Scientist: The target is a DUF1232 domain-containing protein. Where does the binder, a nanobody, sit on it?

Colleague: On a mostly helical, largely hydrophobic surface bordered by loops. Every structure and change in binding we discuss is a computational prediction, with nothing measured.

Scientist: The target sequence is: MKRFDVMLEKDISGYEGEFSDIIHQAPAFYRMMTRLLDDKDLPKSMSPQIIAAIAYFILPEDIIPEDKFGPVGYVDDIYLCAFVAYEVMKETGSSDIISRNWDGGRPVIELVEEILNREKELLGNKKERMMQYIGFDEI

The starting nanobody is: EVQLVESGGGLVQPGRSLTLSCAASGFNFELYLMGWYRQAPGKQRELVAAIIAGVTFYADSVKGRFTISRDNAKNSIYLQMNSLRPEDTALYYCAADSILDPDEEYWGQGTQVTVSS

Modelled complex:
């Protein structure tokens, strides 16, 4: 596989369409997930969820339940990363591990809350299918 | 040192089943997207199925007939191939792709599956 964060930057370069404010955060969310796996303070119980979020980014689009063209297809991936980040904060009782692994241009905790509060706008009715697909149907 | 060892290939009649196995060693198995690729004579290698953390992928040509599974305790993946067709004839490779470094990949030597009357 190629450097995926470089490929993400190329894919979203210049995108100004629907959800562009969130879509441009995709590389930072991807990098945050990979950095969390290397973080010594990550609870071991959270590793499978982080790995699944990374896998959802890197797997071919034809396994996603719905047809997606262009950068709008990253909205699901970004939502999943925000969901997993929130679960890590709940498990650790702190936002520190999330904040220190984030390199985006916006405060990550504020961004995570915004994305989760926009669930219906971003996912419509797809959340349960997405969670079932990645093995999170118990959450 | 990294090893991926495939087994379970053979000659079978159309409509029959085979199970392929791949045993892995030498890397942190849980951090790798594991998969089966195949290459028929004169064709490019293609992804057949992949799996990580409960997330699976199948090529359209095998969906509903093949099932990939993963056992992290045994560092192994399996491919259950049902309703085999002559067009499934190929050399099947186990592959491991790092989710942290997409340039890091490993390949097995392959196991031959031949579906013929």
């Amino acid at each position: 596989m190629k450097r995926f964060d470089v490929m993400l930057e190329k894919d979203i370069s210049g995108y100004e369409g629907e959800f562009s404010d969130i879509i441009h955060q995709a590389p930072a969310f991807y990098r945050m997930m990979t950095r969390l796996l290397d973080d010594k303070d990550l609870p071991k119980s959270m590793s499978p969820q982080i790995i699944a979020a990374i896998a959802y980014f890197i797997l071919p689009e034809d396994i996603i339940p719905e047809d997606k063209f262009g950068p709008v297809g990253y909205v699901d991936d970004i939502y999943l990363c925000a969901f997993v980040a929130y679960e890590v904060m709940k498990e650790t009782g702190s936002s520190d591990i999330i904040s220190r692994n984030w390199d985006g241009g916006r405060p990550v905790i504020e961004l995570v809350e915004e994305i989760l509060n926009r669930e219906k706008e971003l996912l419509g009715n797809k959340k349960e299918r997405m969670m079932q697909y990645i093995g999170f149907d118990e959450i | 040192e990294v090893q991926l060892v495939e087994s379970g290939g053979g000659l079978v009649q159309p409509g029959r089943s085979l199970t392929l196995s791949c045993a892995a060693s030498g890397f942190n198995f849980e951090l790798y997207l594991m998969g089966w690729y195949r290459q028929a004579p004169g064709k490019q290698r293609e992804l057949v199925a992949a799996i990580i953390a409960g997330v699976t992928f199948y090529a359209d040509s095998v969906k509903g007939r093949f099932t990939i599974s993963r056992d992290n305790a045994k560092n192994s993946i399996y491919l259950q191939m049902n309703s085999l067709r002559p067009e499934d004839t190929a050399l099947y490779y186990c592959a491991a792709d790092s989710i942290l470094d997409p340039d890091e990949e490993y390949w097995g030597q392959g196991t031959q599956v031949t579906v013929s009357s």

Numbering runs sequentially along each chain, without an antibody scheme. What happens with V55R, in the binder's CDR2?

Colleague: The valine rests against target A52, L59, Y133 and I134. With arginine, predicted binding is far stronger, and this mutant becomes the current lead. It lies along target A55, Y56, L59, P60, E61 and Y133 and hydrogen-bonds to the L59 backbone. Binder A53 also gains a backbone hydrogen bond to target Y133, while binder I52 and I99 pick up target L37 or L59, with I52 taking L59. Arginine probably suits this spot because its long stem covers nonpolar surface while its tip donates a hydrogen bond.

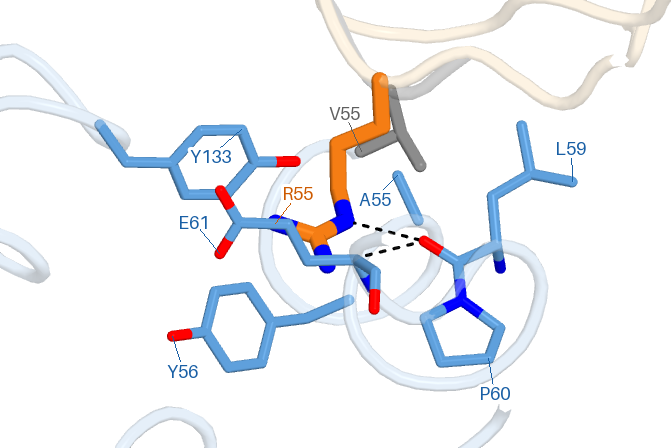
V55R by target A55, Y56, L59 and Y133, with the old binder laid onto the new pose, the old side chain gray, the new one orange and target residues blue. Dashes in these pictures mark polar contacts in a single prediction; the description keeps to bonds found in a majority of the models.

Scientist: What about G54R, next door?

Colleague: The glycine has no consistent contact with the target. This mutant ranks worse. Arginine hydrogen-bonds to the backbone of target Q132 and touches Y133, but binder A53 loses its contact with target I51 and its bond to Y133. Glycine may permit a loop shape that seats its neighbor well.

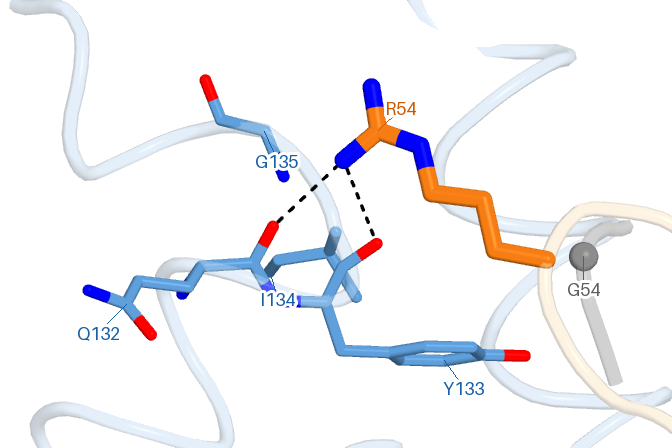
G54R beside target Q132, Y133, I134 and G135.

Scientist: And I52P, also in CDR2?

Colleague: The isoleucine meets target I51, A55 and L59. Predicted binding is far weaker with proline, and the nanobody cannot be placed reliably. Proline restricts the backbone and has less reach, so it may both distort the loop and leave hydrophobic surface uncovered.

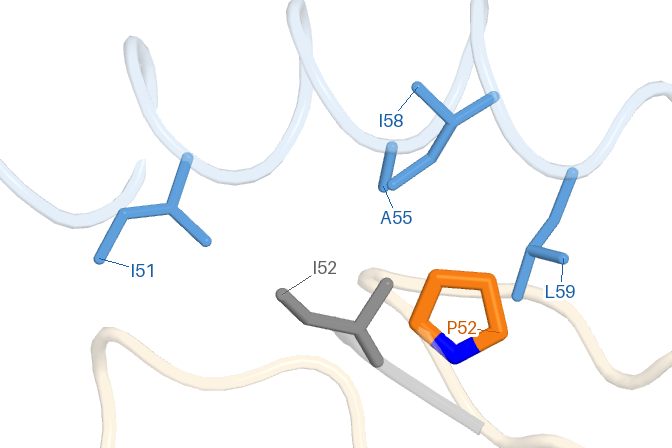
I52P laid onto the earlier design's pose, near target I51, A55, I58 and L59.

Scientist: How does A53L fare?

Colleague: This CDR2 alanine touches target I51, and its backbone bonds to target Y133. The mutant ranks far worse. No dependable pose emerges, so crowding by the larger leucine is only a guess.

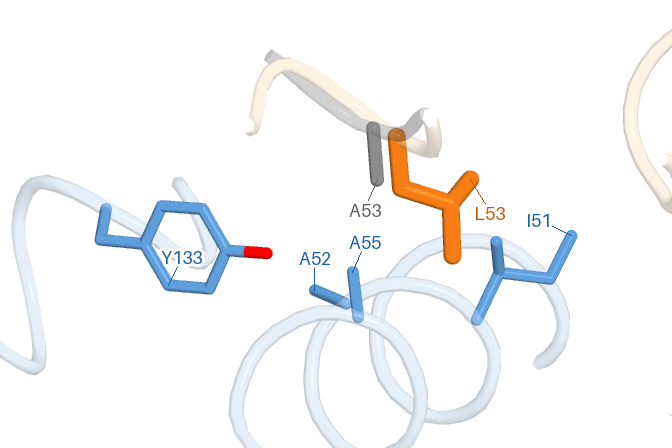
A53L laid onto the earlier design's pose, with target I51, A52, A55 and Y133.

Scientist: What does L31Y do in CDR1?

Colleague: The leucine lies against target L37 and I51. Tyrosine strengthens predicted binding and joins V55R in the current lead. It touches the same residues, so the contacts alone don't explain the gain. Its broad ring may cover that hydrophobic patch more fully.

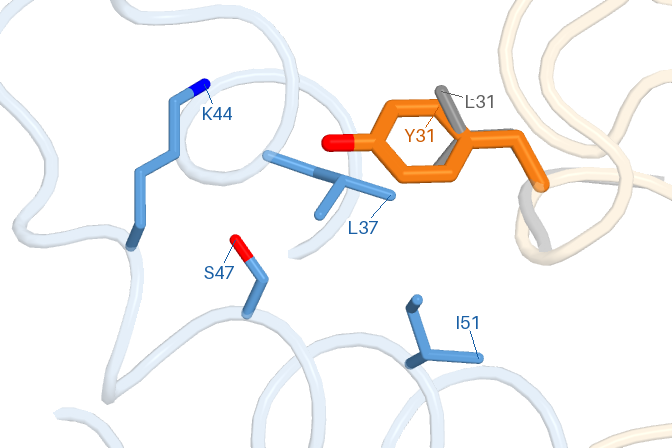
L31Y among target L37, K44, S47 and I51.

Scientist: And P102L, in CDR3?

Colleague: In the current lead, the proline leans on target R3. The leucine mutant ranks worse. It touches target F4 instead, and that nonpolar contact may not make up for losing proline's hold on the loop's shape.

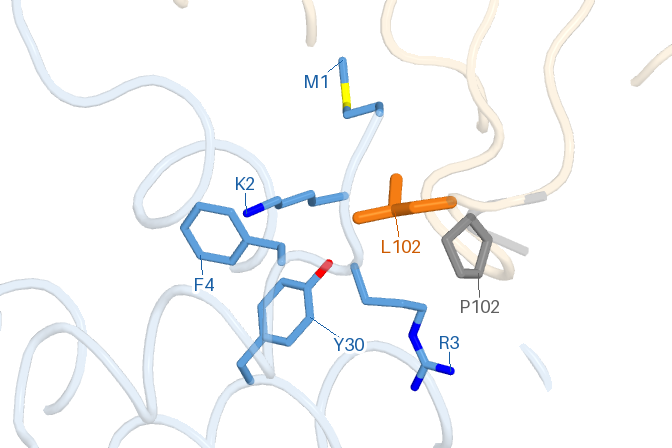
P102L near target M1, K2, R3, F4 and Y30.

Scientist: Back in CDR2, what about R55Q?

Colleague: The arginine spans target A55, Y56, L59, P60, E61 and Y133, bonding to the L59 backbone. Predicted binding becomes far weaker. Glutamine bonds to the backbone of target A52 and touches A55, Y56, Y133 and I134, while binder A53 loses its bond to target Y133. The shorter side chain apparently cannot reach the target's L59 to E61 loop, and a hydrogen bond elsewhere does not compensate.

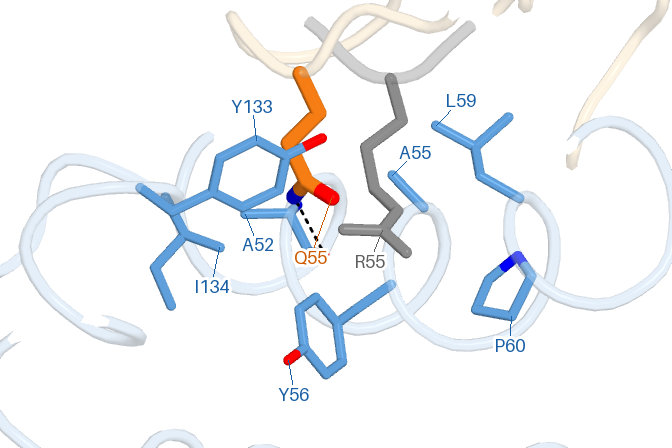
R55Q with target A52, A55, Y56, L59 and Y133.

Scientist: And R55I?

Colleague: This replaces the same arginine, with its hold on the target's L59 loop. It ranks far below the current lead. Isoleucine touches only target A52 and I134, the nanobody shifts, and binder A53 again loses its hydrogen bond. Binder D103 gains a salt bridge to target R3, which seems too little to offset the losses in CDR2.

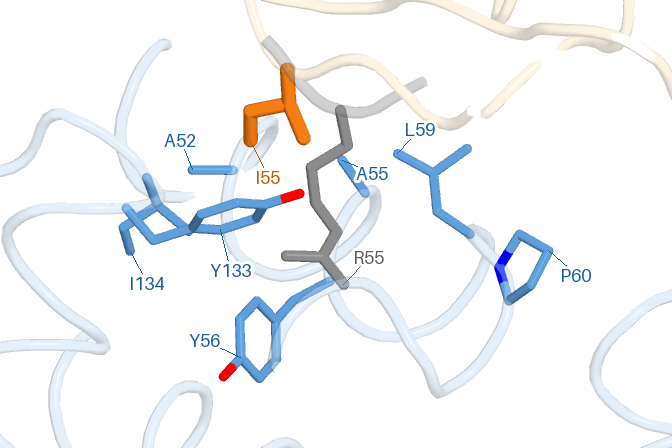
R55I with target A52, L59, Y133 and I134.

Scientist: What happens with A53M?

Colleague: The alanine sits against target I51, with its backbone bonded to target Y133. Methionine makes predicted binding much weaker. It touches target P48 and I51, but the hydrogen bond is gone. Even a flexible side chain may be too bulky to let the backbone approach closely here.

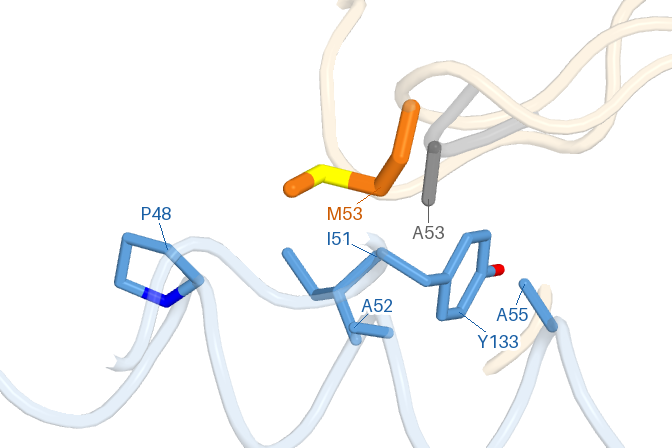
A53M beside target P48, I51, A52 and Y133.

Scientist: How about R55M?

Colleague: The arginine reaches across target A55, Y56 and Y133 to the L59 loop. This mutant ranks far worse. Methionine contacts target A52, A55, Y56, Y133 and I134, but the binder moves, and the bonds to target L59 and Y133 disappear. A long nonpolar stem seems insufficient without arginine's polar tip.

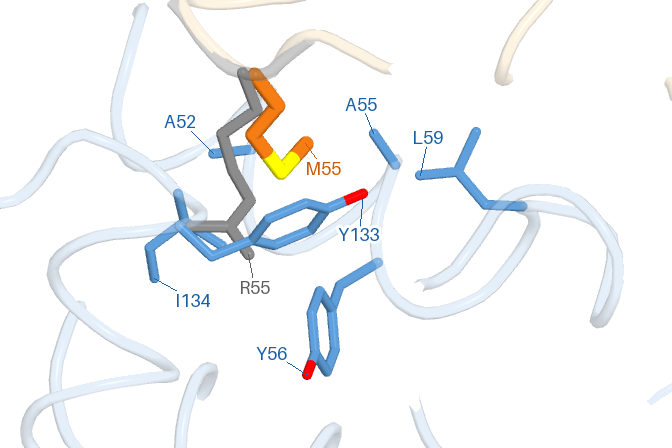
R55M near target A52, A55, Y56 and Y133, with the old binder laid onto the new pose.

Scientist: What does D97Y do in CDR3?

Colleague: The aspartate touches target M1 and hydrogen-bonds to its backbone. Predicted binding is far weaker after the edit. Tyrosine only grazes M1 and loses the bond. A small acidic group probably suits the start of the target chain better than a bulky ring.

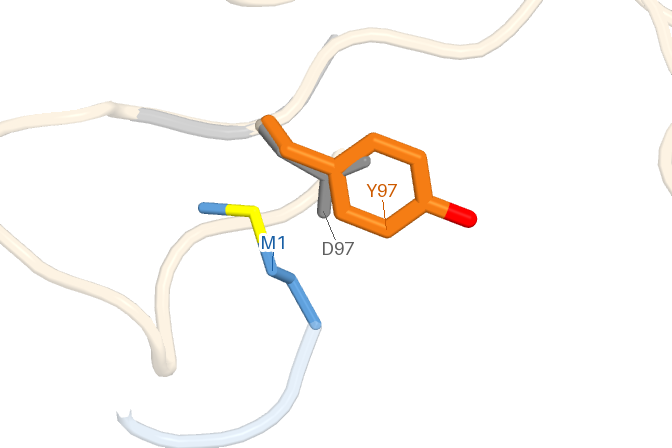
D97Y next to target M1.

Scientist: And P102E?

Colleague: The proline's partner is target R3. Predicted binding is essentially unchanged, so the current lead keeps proline. Glutamate touches target K2 and R3 and hydrogen-bonds to target Y30 and the backbones of R3 and F4. The cost of shedding water and loosening the loop may cancel those gains.

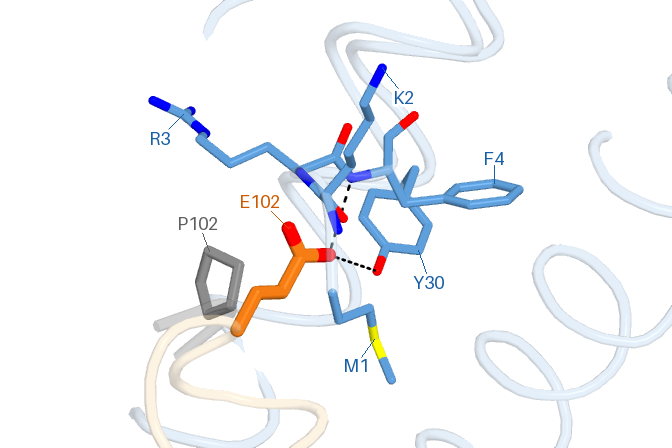
P102E among target K2, R3, F4 and Y30.

Scientist: What about R55V, restoring the starting residue?

Colleague: It replaces the arginine that bonds to target L59 and extends to P60 and E61. The reversal ranks far worse. Valine touches target A55, L59, Y133 and I134. The backbone bond to target Y133 passes from binder A53 to T56, and binder I52 loses target L59. This suggests that arginine's advantage persists with the CDR1 tyrosine present.

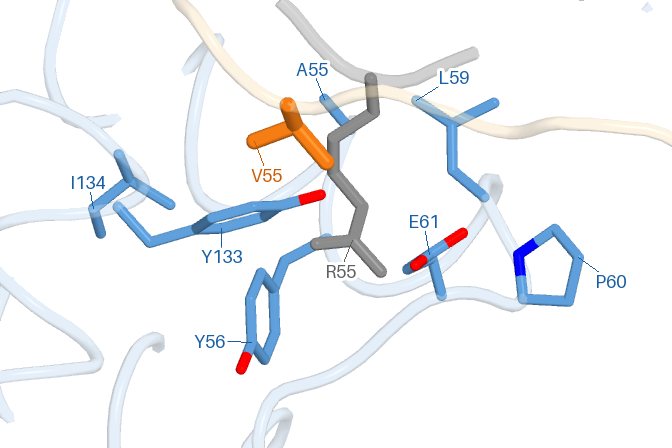
R55V with target A55, L59, Y133 and I134.

Scientist: How does L100K fare in CDR3?

Colleague: The leucine contacts target T34, L37 and D38. Lysine weakens predicted binding. It keeps target L37 and forms a salt bridge with D38, but gives up T34. Binder Y31 also loses target L37, though binder E30 picks up target I51. The charge pair is probably worth less than the packing it disturbs.

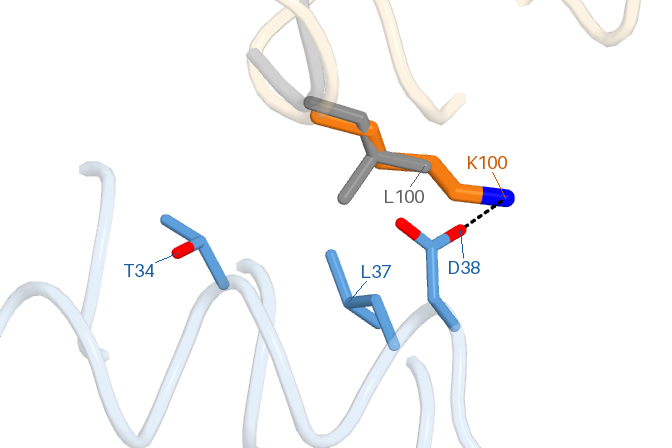
L100K beside target T34, L37 and D38.

Scientist: And R55Y?

Colleague: The arginine links target Y56 and Y133 with the L59 loop. This mutant ranks worse. Tyrosine touches target A52, A55, Y133 and I134 and bonds to the I134 backbone. Binder L33 and I52 lose target L59, while binder F57 gains it along with target P60. Binder A53 keeps its hydrogen bond, which may be why the penalty is smaller than for the other replacements of arginine.

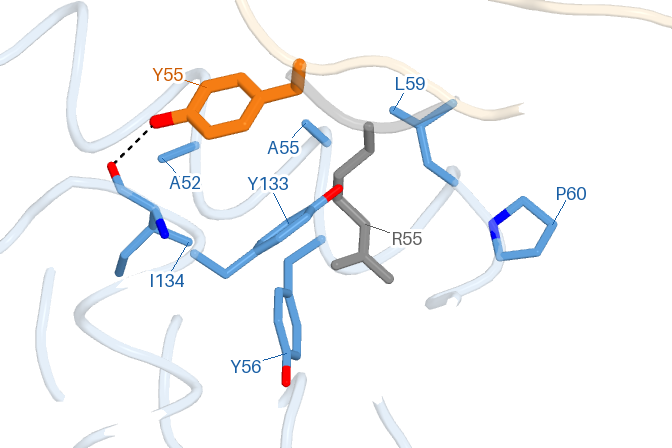
R55Y among target A52, A55, Y133 and I134.

Scientist: What happens with Y31M?

Colleague: The CDR1 tyrosine covers target L37 and I51. Predicted binding is weaker with methionine, which retains only L37. A broad, rigid ring seems to fit this patch better than either methionine or the original leucine.

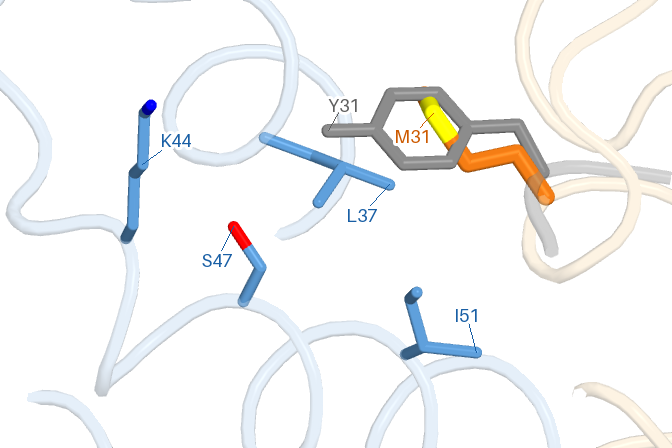
Y31M near target L37, K44, S47 and I51.

Scientist: And I52L?

Colleague: The isoleucine rests on target I51, A55 and L59. The leucine mutant ranks better and becomes the current lead. It keeps target I51 and A55 but leaves L59, while binder A53 gains target A52. Moving the side chain's branch away from the backbone may let CDR2 settle more snugly against the helix.

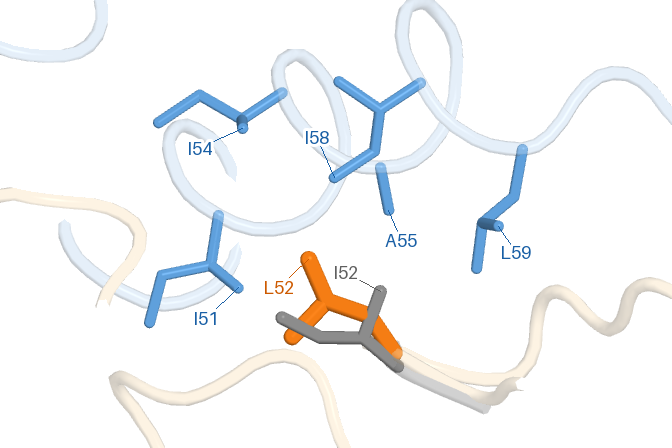
I52L with target I51, I54, A55, I58 and L59.

Scientist: What about A53R?

Colleague: The alanine now touches target I51 and A52, still bonding to target Y133 through its backbone. Predicted binding is far weaker with arginine, and there is no trustworthy pose to inspect. Together with leucine and methionine, it suggests that this position has little spare room.

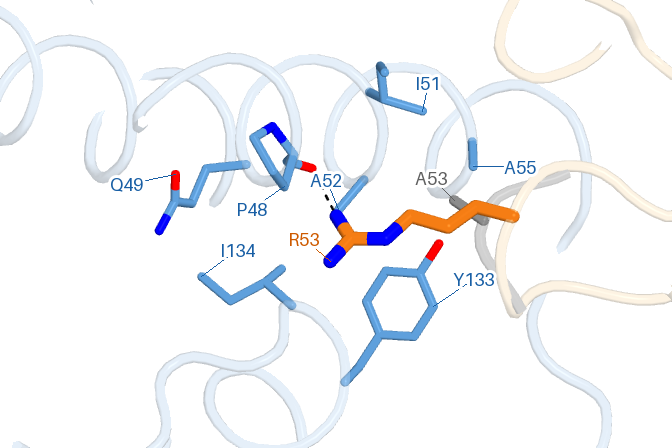
A53R laid onto the earlier design's pose, near target P48, I51, A52 and Y133.

Scientist: Which design is best overall?

Colleague: The one carrying L31Y/I52L/V55R. It ranks far better than the start, and its interface is predicted with confidence. Its sequence is: EVQLVESGGGLVQPGRSLTLSCAASGFNFEYYLMGWYRQAPGKQRELVAAILAGRTFYADSVKGRFTISRDNAKNSIYLQMNSLRPEDTALYYCAADSILDPDEEYWGQGTQVTVSS

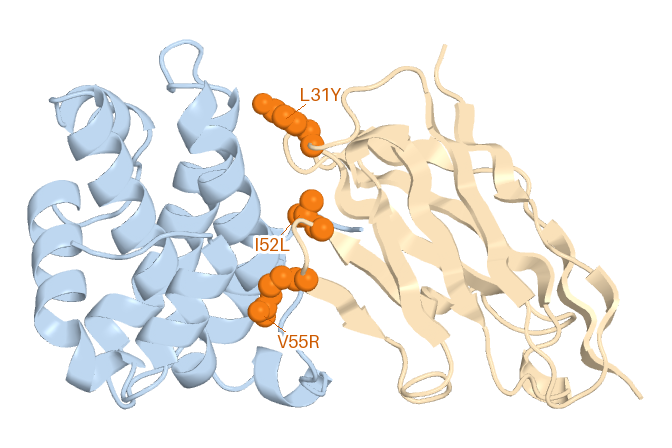
The whole final complex, with the target pale blue, the binder pale orange and the L31Y/I52L/V55R side chains as orange spheres.

Scientist: So what does this target want from a binder?

Colleague: The predictions favor hydrophobic coverage of the target's L37, I51, I54, A55, I58 and L59, supplied largely by binder Y31, L33, L52, I99 and L100. Among the residues tried, tyrosine does best at binder position 31 and leucine at 52 and 100, while L33 and I99 are untested. They strongly favor arginine at binder position 55, reaching the backbone of target L59, and a small alanine at 53, whose backbone bonds to target Y133. They also favor keeping binder G54, and D97 beside target M1, while binder position 102 accepts proline or glutamate.

The changes to avoid in the binder are bulk at 53, proline at 52, arginine at 54, tyrosine at 97, lysine at 100, leucine at 102 and any of the tested replacements for R55. In these predictions, an added hydrogen bond or salt bridge tends not to help when it costs existing packing.